Researcher: How does a small protein cover a site where nonpolar side chains and exposed strand backbone lie among lysines and arginines? The target is a HIRAN domain-containing protein from Oceanospirillales, and the design is a 91-residue minibinder.

Target: MAETMKFSVPIPKGYRIYFGNLDLAGIGYRKDAALKALNSSKAEFILEPEPGNKHDSNAIMVICKTHGFFGLTKRRHIGYIPKDVAAVIAEHDINDLLFRPRSLWIGDRGGLELSFDLLGSKELYSEFFSKS

Starting binder: MKLSLKEILLIILLGLLYDLFEDPIFDLLKKLFGFAEAMDMPYIKNEDGDYYYYPADMSEEEARIQAEFDEAGYKTYDEYEEFAEEYRARQ

Predicted complex (target, then binder):
């Protein structure tokens, strides 16, 4: 049965959406990792560049970290920032963006679509998108 | 008043079980009941029947406000503060 689940994740003070309603790339090869990452209310999502990626030197991995009871960190690679957005991020020095899940669609045959936002500082927004 | 040895060992065992078996237990629950029912995360259900999962340190009221904020298409924290005040005034 196909399901859509949404997430109510707050936007931190001083932040705003820079890129909204993005679809996580490459999730199809990482379905178990993605589902386990989204299971946790305390998951921390990290953007980690992958400059050695042979297909795209601008590739940015989305990594989920969760902490166990004894402090062990589980790291799961759940997918990539879309290529066109990763290219824009690569043009700028301001890369302290936050991953904010929005919705997960699970198809009848187990396909996954994860929609998310990238948040950034409100104060730096004009500089990030400025070309004047 | 001190924790007994049995209580200390139980806490350690539960911590180890959590660290070792969280993923297999989730996999089993997902197979038996589906992903939505297997989620270890609080949620609300809006009037349209959509599930909104939220962080455990967030109140149910805050989660409802955030869900309506997102449905309205707002983008900034400053907009959230104004929206939340209006929401609470309607209650």
């Amino acid at each position: 049965m196909a399901e859509t689940m949404k997430f109510s994740v707050p936007i931190p003070k001083g932040y705003r959406i820079y890129f909204g309603n993005l679809d996580l790339a490459g999730i199809g090869y990482r379905k178990d990792a993605a589902l386990k990452a989204l299971n946790s209310s305390k998951a921390e999502f990290i953007l980690e560049p992958e400059p050695g990626n042979k297909h795209d030197s601008n590739a940015i991995m989305v990594i989920c970290k969760t902490h166990g009871f004894f402090g062990l960190t589980k790291r799961r690679h759940i997918g990539y920032i879309p290529k066109d957005v990763a290219a824009v991020i690569a043009e700028h020095d301001i890369n302290d963006l936050l991953f904010r899940p929005r919705s997960l669609w699970i198809g009848d045959r187990g396909g996954l679509e994860l929609s998310f936002d990238l948040l950034g500082s409100k104060e730096l927004y004009s500089e990030f998108f400025s070309k004047s | 008043m001190k924790l007994s040895l049995k209580e200390i060992l139980l806490i350690i065992l539960l911590g180890l079980l959590y660290d070792l078996f969280e993923d297999p237990i989730f996999d089993l629950l997902k197979k038996l009941f589906g992903f939505a029912e297997a989620m270890d995360m609080p949620y609300i259900k809006n009037e349209d029947g959509d599930y909104y999962y939220y962080p455990a340190d967030m109140s149910e009221e805050e989660a409802r406000i955030q869900a309506e904020f997102d449905e309205a298409g707002y983008k900034t924290y400053d907009e959230y503060e104004e929206f939340a005040e209006e929401y609470r005034a309607r209650q």

Modeller: It has to replace the water around those groups with suitable partners. All structures and changes in binding here are computed, with no measurement to confirm them. Each candidate is compared with the parent, the best design so far, and substitutions are always in the binder.

Researcher: What happens with Asp27Gln in the first helix and Tyr54Asn in a loop?

Modeller: The pair is computed to be strongly unfavorable. Asp27 forms a salt bridge with target Lys36, which neutral glutamine cannot do, while Tyr54 only grazes target Ser8. The candidate has no reliable pose, so the cause is uncertain.

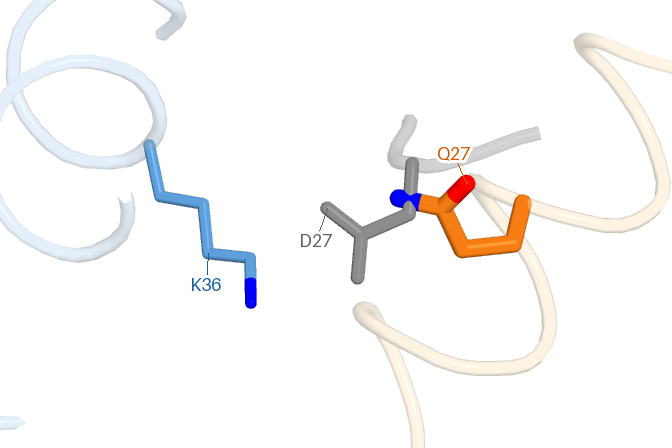
Asp27Gln overlaid on the parent's pose near target Lys36, with the old side chain gray, the new one orange and the target blue. The close-ups each come from a single predicted structure, whose polar contacts are dashed; the text counts only contacts that most of the models share.

Researcher: And the loop substitution Asp40Val, with Tyr77Asp in the third helix?

Modeller: That is computed to be unfavorable, and its placement is unclear. In the parent, Asp40 makes a backbone hydrogen bond to target Asn39. Tyr77 rests against target Ile11, Pro12 and Lys13 and pairs backbones with Tyr15. A small, charged aspartate probably replaces that ring poorly.

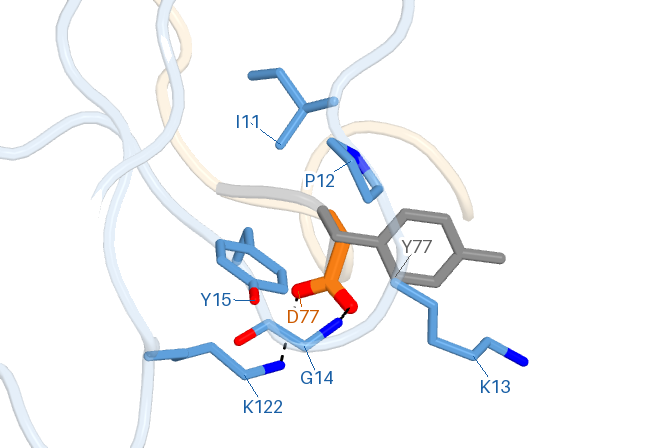
Tyr77Asp beside target Ile11, Pro12, Lys13 and Tyr15.

Researcher: What about the loop neighbors Met39Phe and Asp40Asn?

Modeller: Predicted binding is essentially unchanged, so the parent stays. Phenylalanine keeps methionine's contacts with target Leu38 and Asn39 and adds Met5 and Phe7, while binder Asn40 preserves the backbone bond. Binder Met41 loses target Ser41, perhaps offsetting the extra packing.

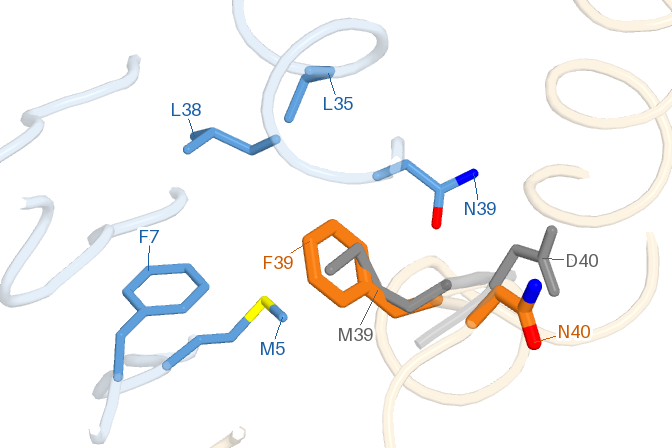
Met39Phe and Asp40Asn near target Met5, Phe7, Leu38 and Asn39.

Researcher: Pro55Asn and Asp57Trp, in the loop after the second strand?

Modeller: Together they are computed to be very unfavorable. Pro55 lies against target Pro10, and Asp57 has no lasting contact. Losing proline's rigidity may loosen the loop, but there is no dependable pose to support that.

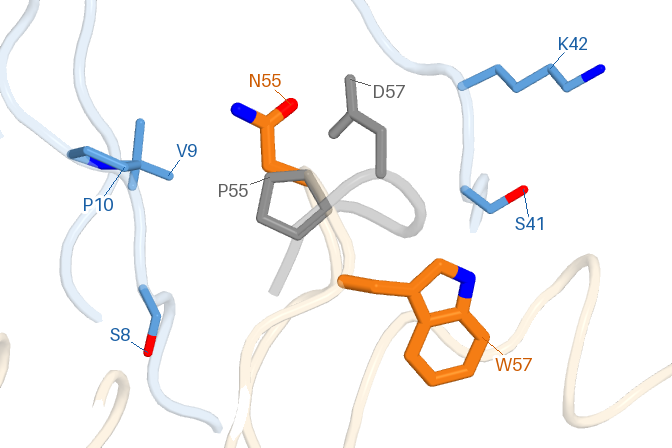
Pro55Asn and Asp57Trp with target Ser8, Val9 and Pro10.

Researcher: How do Ile11Val and Ala63Val fare, in the first and second helices?

Modeller: They are computed to be unfavorable. Binder Ile11 only brushes target Phe69, while binder Ala63 bonds through its backbone to target Ser8. Branched valine suits helices less well than alanine, a tentative explanation because the candidate cannot be placed confidently.

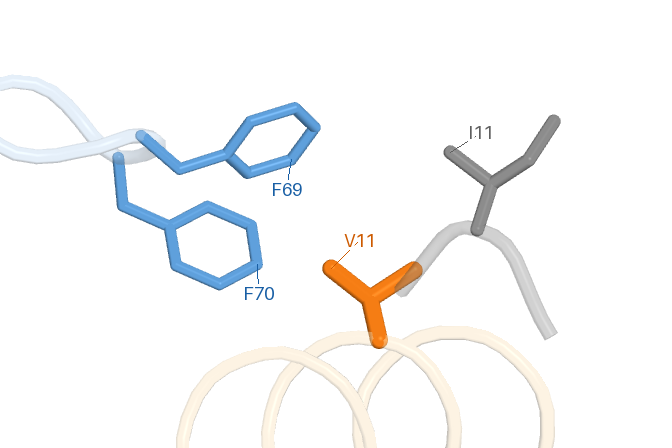
Ile11Val overlaid on the parent's pose near target Phe69 and Phe70.

Researcher: What of Met41Lys in a loop and Tyr53Phe in the second strand?

Modeller: This candidate is computed to be favorable and becomes the parent. Where methionine touches target Ser41, lysine meets Asn39 and hydrogen-bonds to the backbone of Leu38. Binder Phe53 retains tyrosine's packing against target Met5 and Phe7 and its backbone pairing with Lys6 and Ser8. Lysine's new bond may help, though contacts also shift elsewhere and neither substitution is isolated.

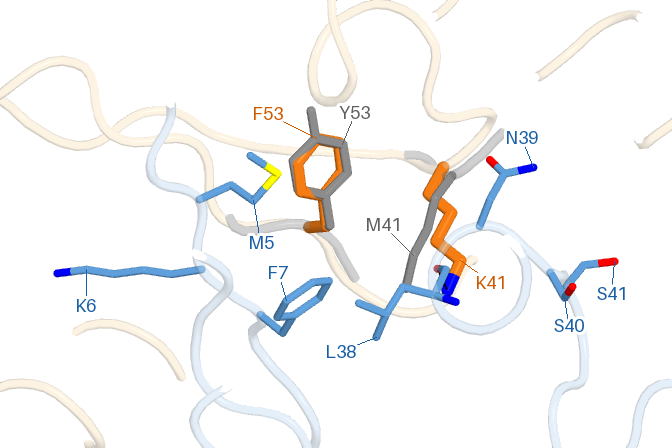
Tyr53Phe and Met41Lys among target Met5, Phe7, Leu38 and Asn39.

Researcher: Then Ala36Lys in a loop, with Asp50Arg in the second strand?

Modeller: The computed effect is favorable, and both carry forward. Binder position 36 keeps touching target Met5 but loses a backbone bond to Glu3. Arg50 lies against target Lys6, which aspartate scarcely reaches, bringing like charges together. These contacts do not explain the gain.

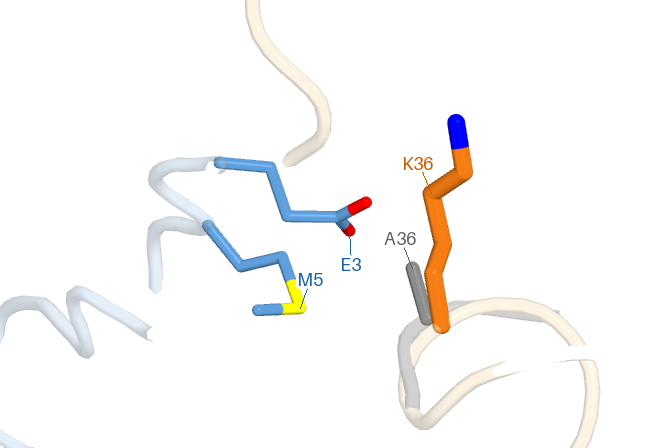
Ala36Lys near target Glu3 and Met5.

Researcher: Suppose that strand takes Arg50Ser and Phe53Leu.

Modeller: That is computed to be unfavorable. Serine touches target Thr4 instead of Lys6. Leucine keeps the backbone pairing and target Met5 but loses Phe7, and the binder's 39–41 loop loses bonds to target Leu38 and Asn39. An aromatic ring may fill this space better.

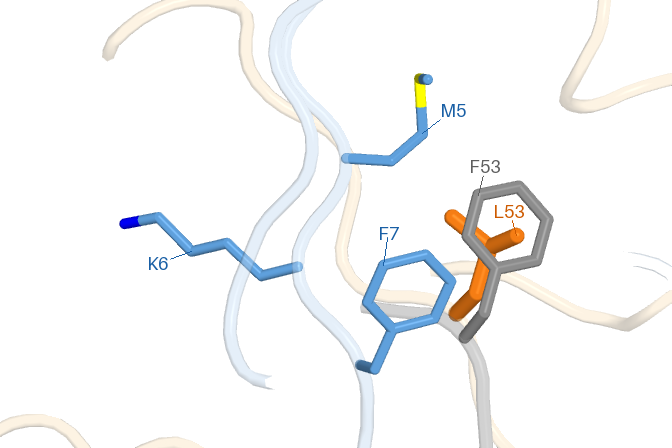
Phe53Leu against target Met5, Lys6 and Phe7.

Researcher: And Pro24Glu in the first helix, with Arg50Asp?

Modeller: The prediction is about level, so neither is kept. Position 24 makes no steady contact either way. Asp50 replaces the like-charge encounter with a salt bridge to target Lys6, apparently for little benefit, perhaps because water competes for both charges.

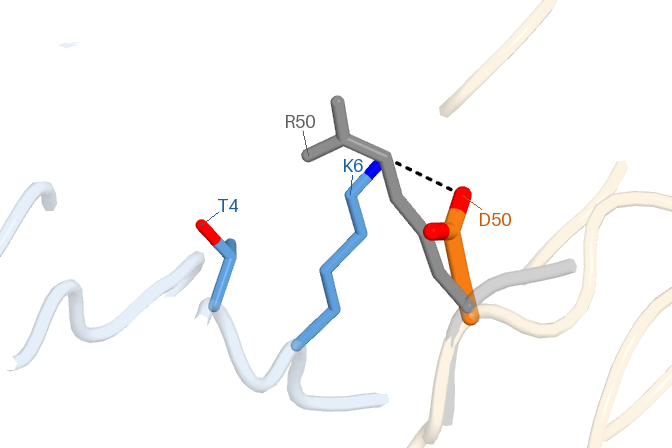
Arg50Asp beside target Thr4 and Lys6.

Researcher: What do Asp19Glu and Gln66Trp do in the first and second helices?

Modeller: They are computed to be favorable, giving a new parent. Glu19 keeps aspartate's contact with target Gly68 and its bond to the backbone of target Phe69, and now packs against that residue too. Gln66 touches target Ser8 and Val9, whereas tryptophan covers Ser8, Pro10 and Ile11, plausibly burying more nonpolar surface. Binder Asp70 also gains a salt bridge to target Arg102.

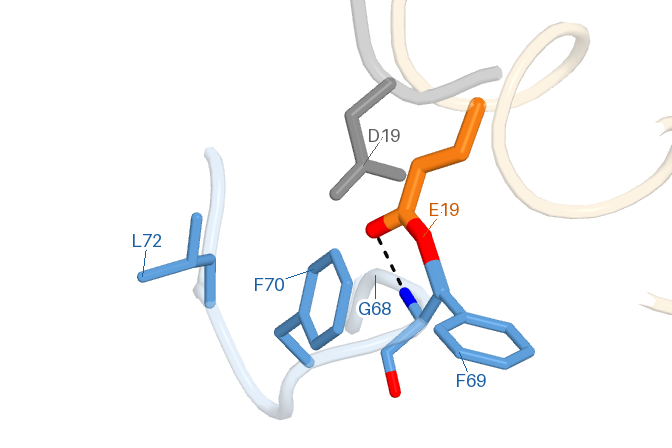
Asp19Glu near target Gly68, Phe69 and Phe70.

Researcher: How about Leu16Ile in the first helix, with Phe53Leu?

Modeller: This pairing is computed to be unfavorable. Isoleucine nearly loses Leu16's contact with target Phe70. Leu53 keeps target Met5 and Phe7 here, yet binder Lys41 again loses its bond to target Leu38. Leucine at 53 may unsettle that loop, although both candidates containing it carry another substitution.

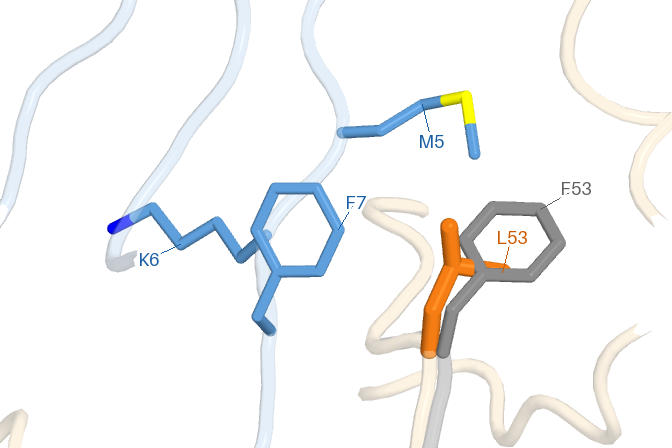
Phe53Leu with target Met5, Lys6 and Phe7.

Researcher: What if Glu19Asp and Arg50Asp restore both aspartates?

Modeller: Computed binding hardly moves, and the parent stands. Asp19 makes the same contacts as glutamate, and Asp50 adds a salt bridge to target Lys6. This suggests, without proving it, that Trp66 matters more than Glu19 in their joint gain.

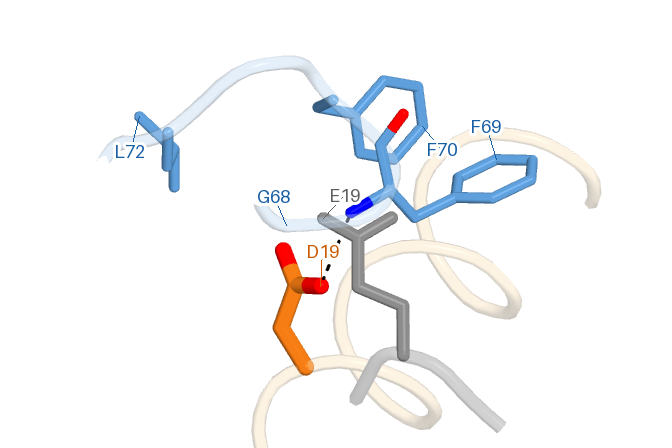
Glu19Asp beside target Gly68, Phe69 and Phe70.

Researcher: And Arg50His with Phe53Tyr?

Modeller: They are computed to be roughly neutral and are not retained. Histidine touches target Thr4 as well as Lys6, and tyrosine reproduces phenylalanine's contacts. Either ring seems acceptable at 53, which tentatively points to Lys41 as the source of the gain shared with Tyr53Phe.

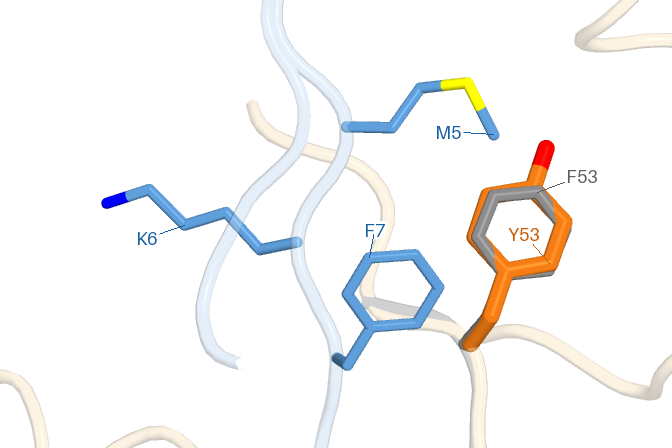
Phe53Tyr against target Met5, Lys6 and Phe7.

Researcher: What follows from the loop substitution Phe35Leu, plus Phe53Glu?

Modeller: The computed result is strongly unfavorable. Binder Phe35 sits among target Met5, Leu35, Leu104 and Ile106, and leucine reaches only Leu35 and Ile106. Binder Glu53 keeps the backbone pairing and target Phe7 but loses Met5. Uncovering that methionine while putting a charge beside nonpolar groups is probably costly.

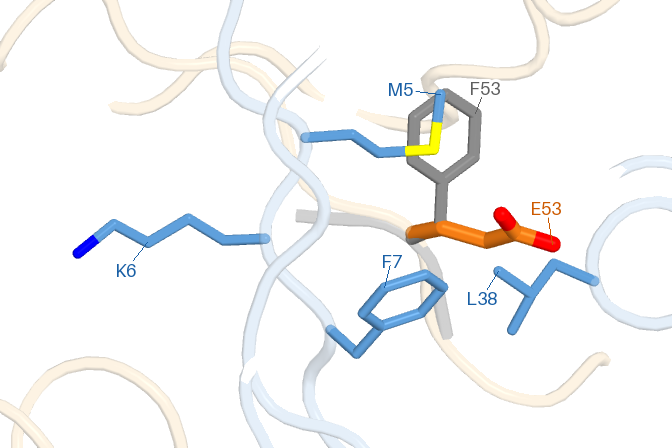
Phe53Glu near target Met5, Phe7 and Leu38.

Researcher: What about Lys30Phe in the first helix, with Asp40Asn?

Modeller: The combination is computed to be favorable and becomes the parent. Position 30 gives up a salt bridge with target Asp32, keeps Leu35 and gains Ile106, joining the nonpolar patch under binder Phe35. Asn40 preserves the backbone bond to target Asn39. The new ring is the likelier contributor, though it never appears alone.

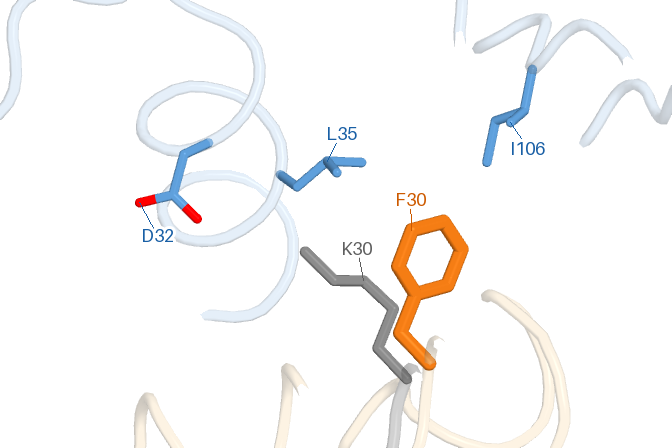
Lys30Phe among target Asp32, Leu35 and Ile106.

Researcher: And Asn40Pro with Lys41Trp in the loop?

Modeller: They are computed to be unfavorable. Tryptophan keeps the bond to target Leu38 and adds contacts with Phe7, Val9, Ser40 and Ser41. But proline, lacking a backbone NH, touches target Asn39 without the hydrogen bond, and binder Asp23 loses its salt bridge to target Lys74. Those losses may outweigh the added packing.

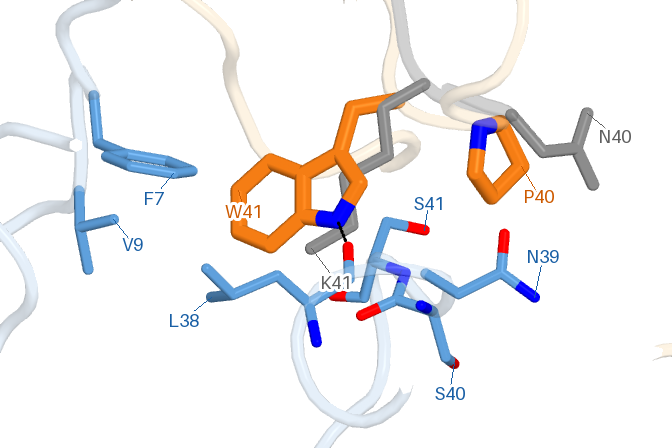
Lys41Trp and Asn40Pro near target Phe7, Val9, Leu38 and Asn39.

Researcher: Which design is best overall?

Modeller: The one carrying Asp19Glu, Lys30Phe, Ala36Lys, Asp40Asn, Met41Lys, Asp50Arg, Tyr53Phe and Gln66Trp. It is computed to be far more favorable than the start, with a confidently predicted interface.

Its sequence: MKLSLKEILLIILLGLLYELFEDPIFDLLFKLFGFKEAMNKPYIKNEDGRYYFYPADMSEEEARIWAEFDEAGYKTYDEYEEFAEEYRARQ

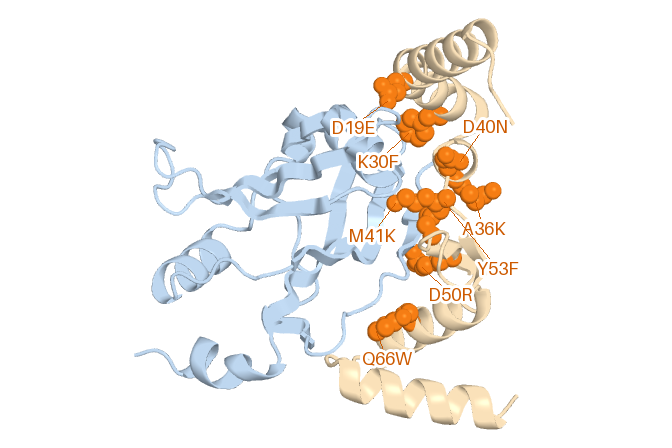
The final complex, with the target pale blue, the binder pale orange and side chains that differ from the start as orange spheres.

Researcher: So what does this target want from a binder?

Modeller: The predictions favor aromatic rings on its nonpolar patches: binder Phe30 and Phe35 around target Leu35 and Ile106, phenylalanine or tyrosine at 53 over target Met5 and Phe7, and binder Trp66 and Tyr77 along target residues 8–13. Backbone bonds from binder positions 51 and 53 align the strands, while 40 and 41 bond to target Asn39 and Leu38. Binder acids at 23, 27, 70 and 78 meet the surrounding positive charges, position 19 accepts either acid, and position 50 tolerates either charge.

Since the substitutions come in pairs, the cautions are inferences. The predictions disfavor replacing the rings at 35, 53 or 77 with smaller or charged groups, putting proline at 40, and possibly removing Asp27 or Pro55. An extra contact or salt bridge does not by itself ensure better predicted binding.